The target is fumarylpyruvate hydrolase: MTNIQNIYCVGRNYVLHAKELNNKVPTSPFLFSKPSHALVEAAGQEVLLPGDRGSVHYEVELVVRIGKSYKKGMTVDELVDQMAIGIDFTLRDVQTELKKKAYPWLLAKGFPNSALLSRFVDFPGEEECKKGNFALVKNGEQVQLGNIKNLIFDLQTIIDFTSVHFGLGEGDIIFTGTPEGVGEIKNGDELSLLWKEEVLGQCSIKLG

The starting binder is a nanobody, numbered sequentially rather than by an antibody scheme: EVQLVESGGGLVQAGGSLRLSCVASGITYGLRYIAWYRQPPGNERDWVATIKRGIRGYADSVKGRFTVSRDNAKNTLYLQMNSLEPEDTATYYCWDYIHLIWGQGTLVTVSS

Backbone model:
Amino acid sequence: MTNIQNIYCVGRNYVLHAKELNNKVPTSPFLFSKPSHALVEAAGQEVLLPGDRGSVHYEVELVVRIGKSYKKGMTVDELVDQMAIGIDFTLRDVQTELKKKAYPWLLAKGFPNSALLSRFVDFPGEEECKKGNFALVKNGEQVQLGNIKNLIFDLQTIIDFTSVHFGLGEGDIIFTGTPEGVGEIKNGDELSLLWKEEVLGQCSIKLG
Amino acid sequence: EVQLVESGGGLVQAGGSLRLSCVASGITYGLRYIAWYRQPPGNERDWVATIKRGIRGYADSVKGRFTVSRDNAKNTLYLQMNSLEPEDTATYYCWDYIHLIWGQGTLVTVSS
């Protein structure tokens, strides 16, 4: 992973995902971040995740890369140059305890290897993206299927919100939310990240 | 500075109609990110209606009775409320979900 700057993540951005975790649909974009040390590429290798801090859950997400410095009025198509399919790995039991205390989610979301990415491909434009599905296949079974047409806050809203409150520049990436179907990772799981039925990345998981 | 000012609330009999207005000033993204919410007495604010990229969305409780629209030249978002029911009694707000700004609200009271 070269030249990635900030890692922004949007939570609760698909209605059915919010419902499956008993969350209210948010009234504005709901962002958190992951440290750069969380990045890992799904390049066919074994990926180590924590095995001693409760369950680890997968969350497949379409990821956009910002190709230049944001200026107000720029469209998604002007600003985003590449995309990938990623997994927002989450220590779910840890997250549940943080939610009970109204604490920030960094401990549950920001651990090493928690930002898994496929290879990047050229961003085809927002409207073209709506014609394609992204998916997670686990052990040969499709466990999540998503399409950005179902985002609560669309890509343009995410970009405008993020720039207003946090800033956006070249090399920033945004995990744009996960659809329903999140679930637990088991030791030895084999994961494939798909865009329009093409495999963009693969890895196996070791819990330890 | 973004400011949102709602108007058009009042007392109306069940079955009646009202049209609410939300005039925005200091907006930088036009009316793109402004939605209608309402707060019934003693309750939390609930989403009512949004226009997102030209597509109108409504809460189930108001579908078919309420219509959201906008006039970009006047920086005004509208909520046409027909067939009003007592449960529509609430303070109605505009919400700018980019700048995180609420308007002051306008009270609608529907008598049975």

The site combines a target helix, running through Gln156, Thr157, Asp160, Phe161, Val164 and His165, with loop residues around Thr27, Lys72 and Asp154. Every structure and outcome here is computed, with effects judged by a prediction model's interface score and no lab measurement. Each mutant is compared with the working design, the best so far. Substitutions are always in the nanobody, and the residues they contact belong to the target.

What happens with Tyr97 to His and Ile98 to Arg? In CDR3, Tyr97 rests against target Ser28, Phe153 and Thr157. Ile98 covers Asp160, Phe161 and Val164, and its backbone hydrogen-bonds to His165.

Prediction: Binding is expected to weaken greatly, and no reliable pose emerges. Polar side chains probably suit this partly hydrophobic surface poorly, though either substitution could be responsible.

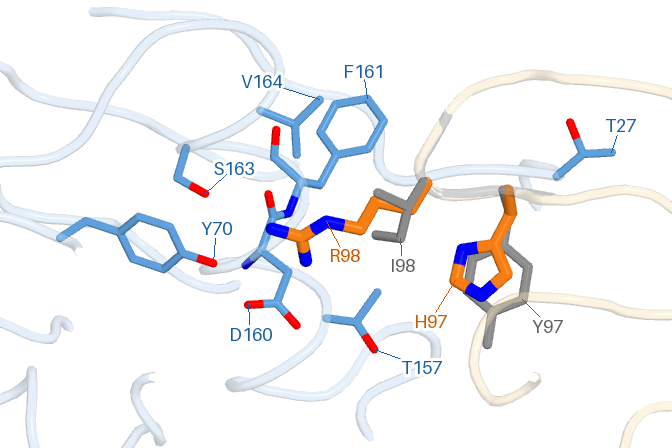
Tyr97 to His and Ile98 to Arg, overlaid on the earlier pose near target Thr157 and Phe161, with old side chains gray, new ones orange and target residues blue. Here and below, any dashes link polar atoms that lie close in one sampled model; the description keeps to bonds found in a majority of the models.

How does Tyr97 to Asn fare alone, replacing the ring beside target Phe153?

Prediction: It is far inferior by the score, with no trustworthy placement of the nanobody. Asparagine likely offers too little nonpolar surface here.

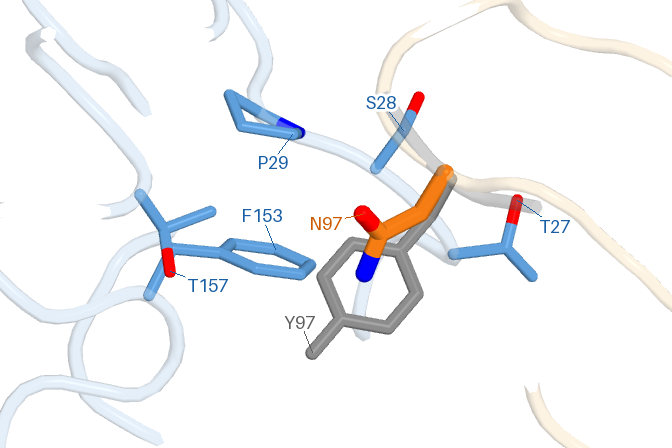
Tyr97 to Asn near target Ser28, Phe153 and Thr157.

What about Thr28 to Tyr, Arg32 to Leu and Leu100 to Gly? Thr28 in CDR1 leans on target Lys72, Arg32 grazes Gln156 and Asp160, and Leu100 in CDR3 lies against Phe161 and His165.

Prediction: The trio is predicted to be very harmful, leaving the pose uncertain. Glycine removes a hydrophobic side chain while tyrosine adds bulk, and their effects cannot be separated.

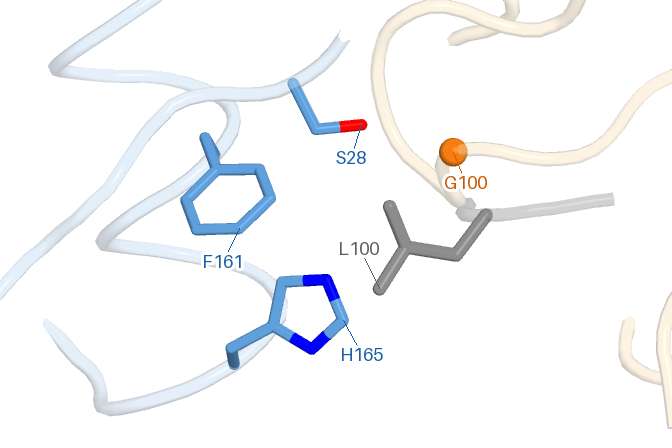
Leu100 to Gly near target Phe161 and His165.

Does Thr28 to Ile alter the fit against target Lys72?

Prediction: Modelled binding weakens sharply, and the model finds no dependable pose. This position may need a small or polar side chain.

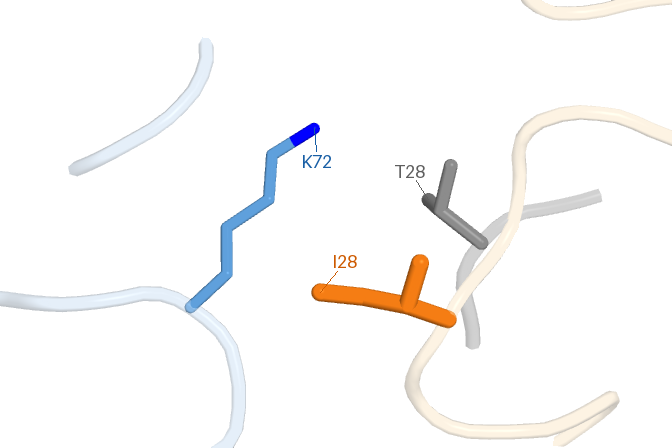
Thr28 to Ile beside target Lys72.

What does Tyr29 to Phe do? This CDR1 tyrosine hydrogen-bonds to target Tyr70 and contacts Lys72, Asp160 and Val164.

Prediction: It is predicted to strengthen binding, and Phe29 joins the working design. The ring keeps Asp160 and Val164 but loses Tyr70 and Lys72, while binder Trp95 stops packing against Thr27. The contacts do not explain the gain, though the hydroxyl may have been costly to bury.

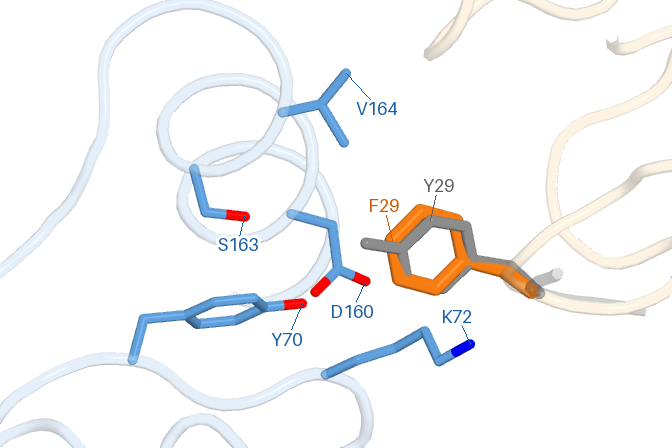
Tyr29 to Phe among target Tyr70, Lys72, Asp160 and Val164.

How do Arg32 to Lys and Leu100 to Ser combine? Arg32 now only brushes target Gln156, while Leu100 sits on Phe161 and His165.

Prediction: The mutant is far inferior by the score. Lys32 forms a salt bridge with Asp160, but Ser100 merely skims target Ser28, and binder Tyr97 loses Thr157. The new charge pair apparently cannot replace the lost packing.

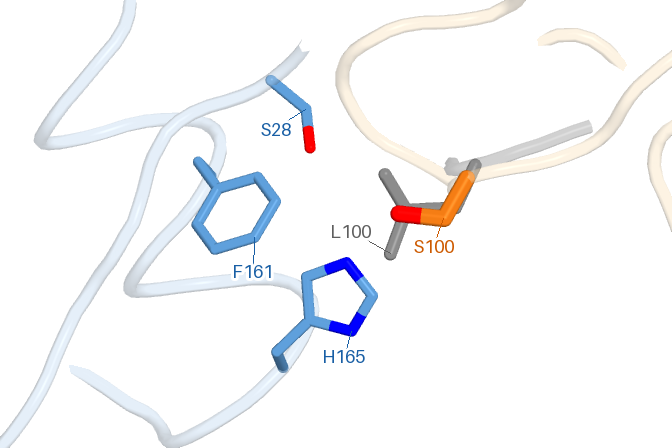
Leu100 to Ser near target Ser28, Phe161 and His165.

What follows from Thr28 to Ser with Lys52 to Leu? Thr28 contacts target Lys72. Lys52, in CDR2, hydrogen-bonds to the Ile152 backbone and rests on Asp154.

Prediction: Together they are predicted to weaken binding. The serine hardly reaches Lys72, and the leucine only grazes Asp154 and Thr157. Either loss could matter.

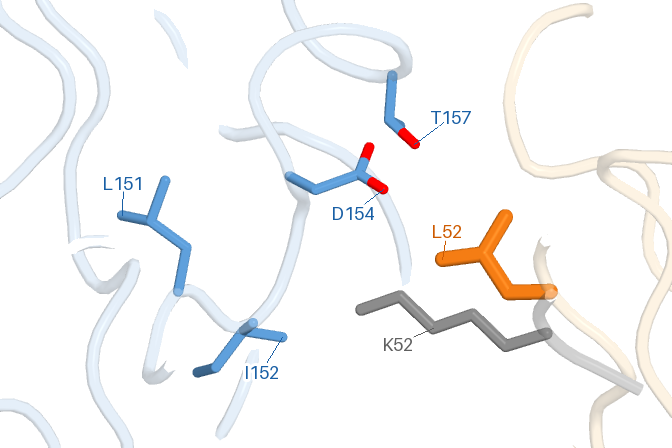
Lys52 to Leu near target Ile152, Asp154 and Thr157.

And Lys52 to Leu by itself, at that same contact with target Ile152 and Asp154?

Prediction: It too is inferior by the score, with the same faint contacts. Leucine's side chain cannot donate the hydrogen bond, which seems to matter in this version of the binder.

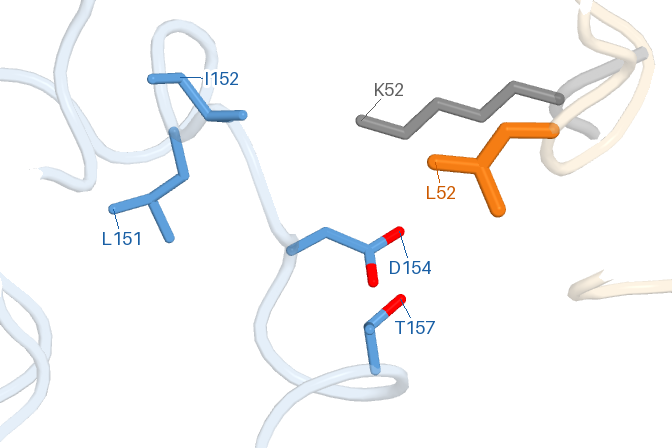
Lys52 to Leu beside target Ile152 and Asp154.

What of the other half, Thr28 to Ser, next to target Lys72?

Prediction: It is predicted to be harmless, though it is not kept. Contact with Lys72 fades at no apparent cost, so the paired loss points to Leu52.

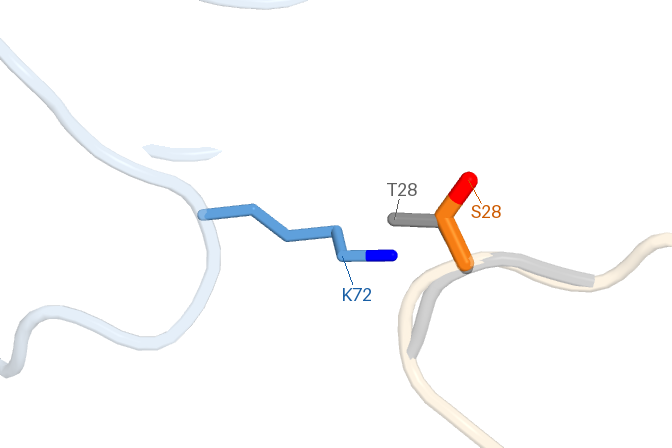
Thr28 to Ser beside target Lys72.

What comes of Arg32 to Leu, Tyr97 to Ile and His99 to Asp? Arg32 brushes target Gln156, Tyr97 contacts Ser28, Phe153 and Thr157, and His99 lightly touches Val164 and His165.

Prediction: The set is superior by the score, and all three enter the working design. Ile97 packs against target Ser28 and Phe153 and adds a backbone hydrogen bond to that serine. Leu32 has no lasting contact, and Asp99 only skims Val164.

Elsewhere, binder Thr28 gains a backbone hydrogen bond to Lys72, and Trp95 regains its Thr27 packing. Binder Arg53 picks up Gln156, leaving both a salt bridge with Glu126 and the like-charged Lys130. A compact hydrophobe at 97 may let the loops settle better, but no substitution can claim the credit alone.

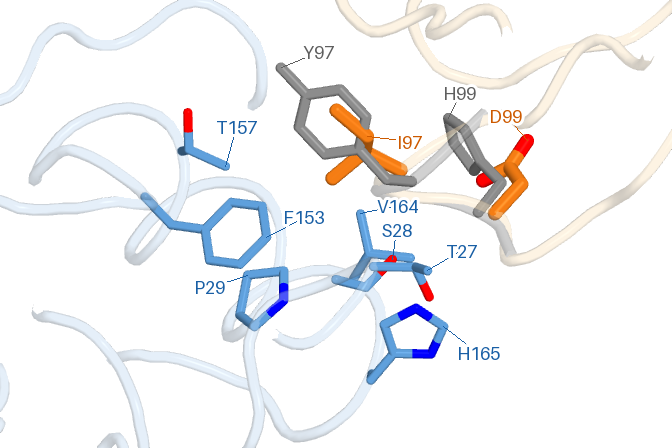
Tyr97 to Ile and His99 to Asp near target Ser28, Phe153 and Val164.

How about Ile97 to Phe with Leu100 to Lys? Ile97 meets target Ser28 and Phe153, and Leu100 meets Phe161 and His165.

Prediction: The pair is predicted to be harmful. Phe97 reaches Thr157 but loses the backbone hydrogen bond, and Lys100 retains only Phe161. Binder Lys52 gains a salt bridge with Asp154, yet Trp95 loses its bond to target Ser28 and Ile98 leaves Asp160. CDR3 probably sits less snugly.

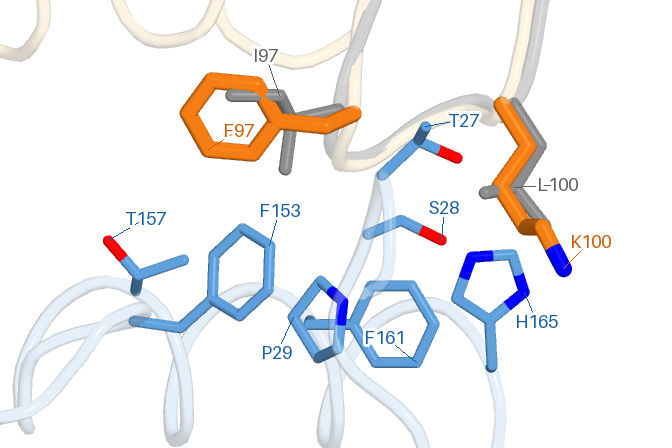
Ile97 to Phe and Leu100 to Lys near target Phe153, Phe161 and His165.

What results from Thr28 to Val, Arg53 to His and Trp95 to Ser? The Thr28 backbone bonds to target Lys72. Arg53 forms a salt bridge with Asp154, contacts Gln156 and hydrogen-bonds to Thr157. Trp95 lies on Thr27, hydrogen-bonding to its backbone and to target Ser28.

Prediction: Computed binding falls steeply. Val28 keeps the backbone bond, but His53 holds only Gln156 and Ser95 makes no steady contact. Stripping two well-connected side chains is the likely cause.

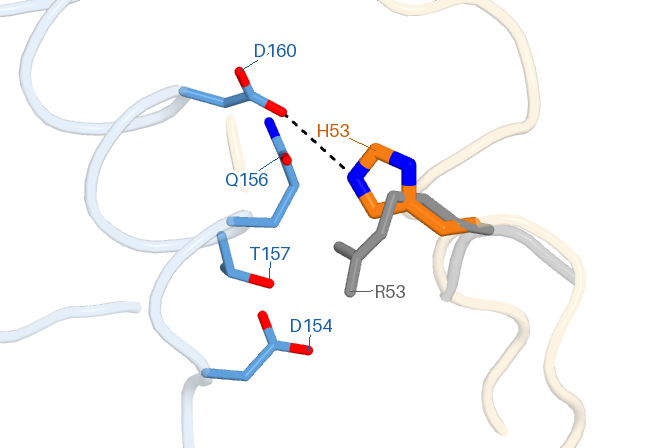
Arg53 to His near target Asp154, Gln156 and Thr157.

Where do Thr28 to Phe, Tyr33 to Asp and Lys52 to Arg lead? Thr28 bonds to target Lys72 and Lys52 to Ile152, while Tyr33 packs against Thr157 and Asp160 and hydrogen-bonds to the latter.

Prediction: This mutant is far inferior by the score. Asp33 puts negative charge beside Asp160, Phe28 trades the backbone bond for packing, and binder Phe29 loses Asp160 and Val164. Repulsion and lost packing plausibly outweigh the new salt bridges from Arg52 to Asp154 and from Arg53 to Asp160.

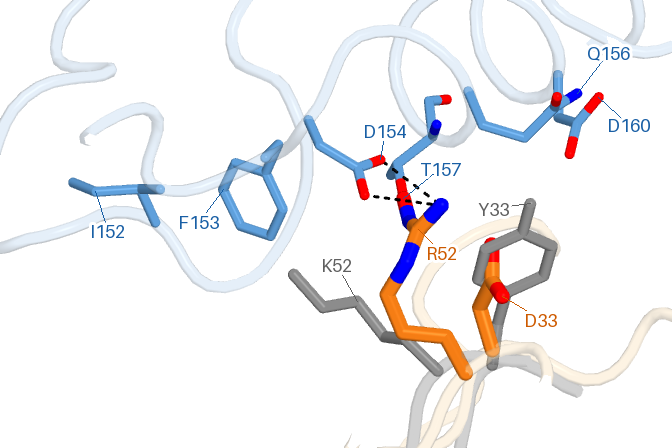
Lys52 to Arg and Tyr33 to Asp near target Asp154, Thr157 and Asp160.

What if the aromatics change, Phe29 to Trp and Trp95 to Tyr? Phe29 currently touches target Lys72, Asp160 and Val164, and Trp95 holds Thr27 and Ser28.

Prediction: The swap is predicted to weaken binding, although binder Arg53 gains a salt bridge with Asp160. Trp29 exchanges Val164 for Gly73, and Tyr95 loses the bond to the Thr27 backbone. Ring shape seems to matter at one or both positions.

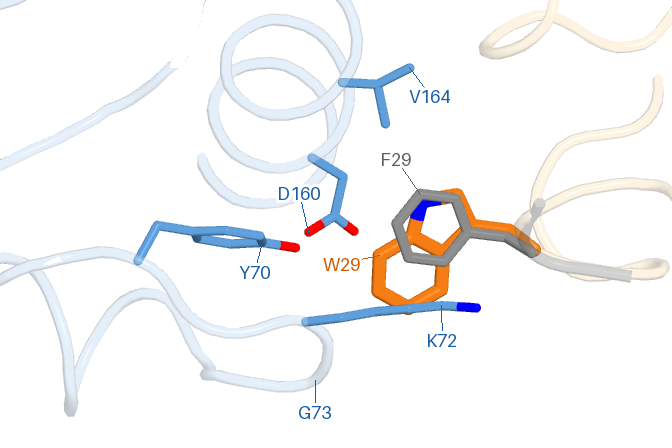
Phe29 to Trp near target Lys72, Gly73 and Val164.

What does Lys52 to Leu do alongside Arg56 to Ile? Lys52 bonds to the target Ile152 backbone, while Arg56, also in CDR2, has no regular partner.

Prediction: The pair is predicted to be helpful, and both join the working design. Leu52 lightly touches Ile152, Phe153, Asp154 and Thr157, and Ile56 makes no stable contact, so the contacts leave the gain unexplained. Leu52 scored worse earlier, and the reversal could reflect Ile56 or the substitutions adopted since.

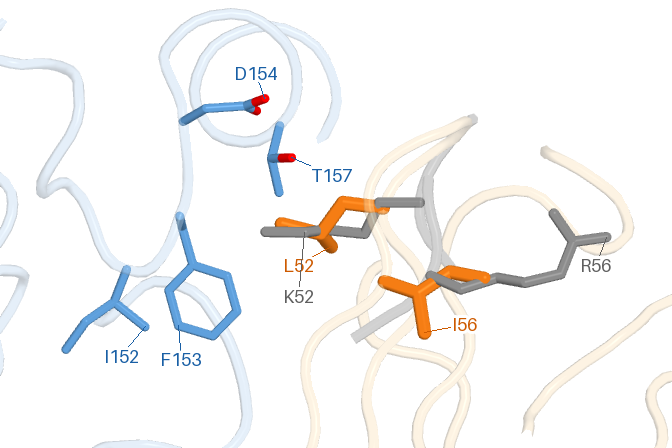
Lys52 to Leu and Arg56 to Ile, with target Ile152, Phe153, Asp154 and Thr157.

What is the effect of Leu100 to Ser alone, over target Phe161 and His165?

Prediction: It is inferior by the score. Serine just grazes target Ser28 and Phe161, suggesting that leucine's hydrophobic bulk is useful, in line with the glycine and lysine mutants.

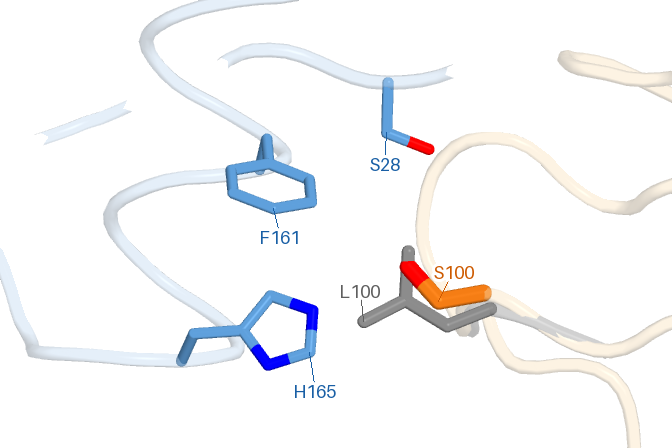
Leu100 to Ser beside target Phe161 and His165.

How do Thr28 to Ser and Gly54 to Glu fare? Thr28 bonds to target Lys72 through its backbone, and Gly54 in CDR2 has no consistent contact.

Prediction: The score is essentially unchanged, and the working design stays. Serine preserves the backbone bond and Glu54 finds no steady partner, which probably explains the indifference.

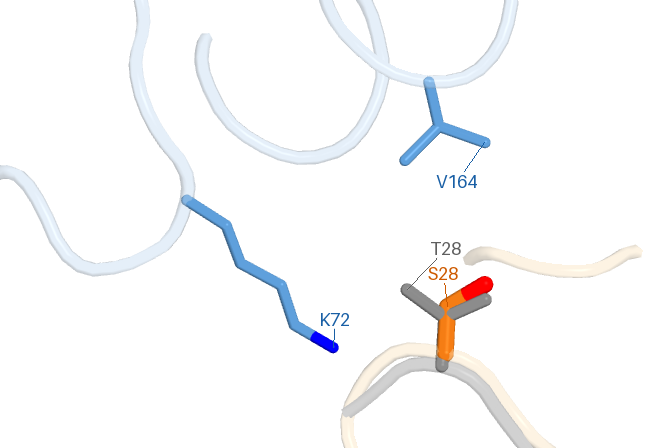
Thr28 to Ser near target Lys72 and Val164.

The best design carries Phe29, Leu32, Leu52, Ile56, Ile97 and Asp99. It is far superior to the start by the score, with a confidently predicted interface: EVQLVESGGGLVQAGGSLRLSCVASGITFGLLYIAWYRQPPGNERDWVATILRGIIGYADSVKGRFTVSRDNAKNTLYLQMNSLEPEDTATYYCWDIIDLIWGQGTLVTVSS

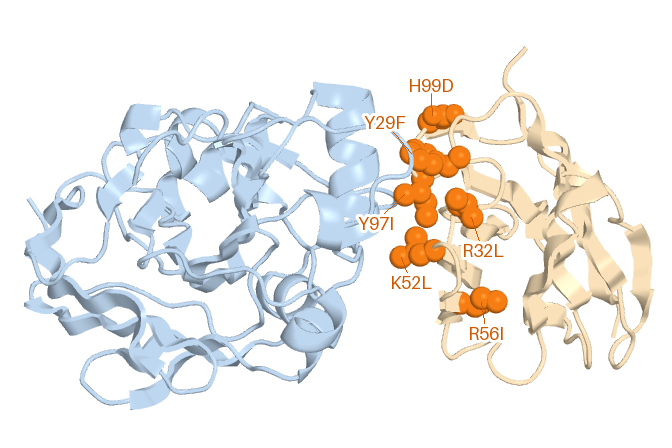
The final complex, with the target pale blue, the binder pale orange and side chains that differ from the start as orange spheres.

For this target, the predictions favor hydrophobic cover along the helix: binder Phe29 against target Val164, and Ile98 and Leu100 around Phe161 and His165. Beside target Phe153, they favor a compact hydrophobe such as Ile97.

Polar contacts surround this patch. Binder Tyr33 hydrogen-bonds to Asp160, Arg53 pairs with Asp154, and Trp95 holds target Thr27 and Ser28, though these were only ever changed in combination. Untested framework residues Tyr37 and Glu44 meet target Thr27 and Lys24. Binder position 28 does best as threonine or serine, and the preference at 52 depends on context.

The predictions argue against larger hydrophobes at 28, polar replacements at 97 or 100, and probably negative charge facing Asp160. They also discourage giving up packing for a salt bridge, since every mutant that gained one scored lower overall.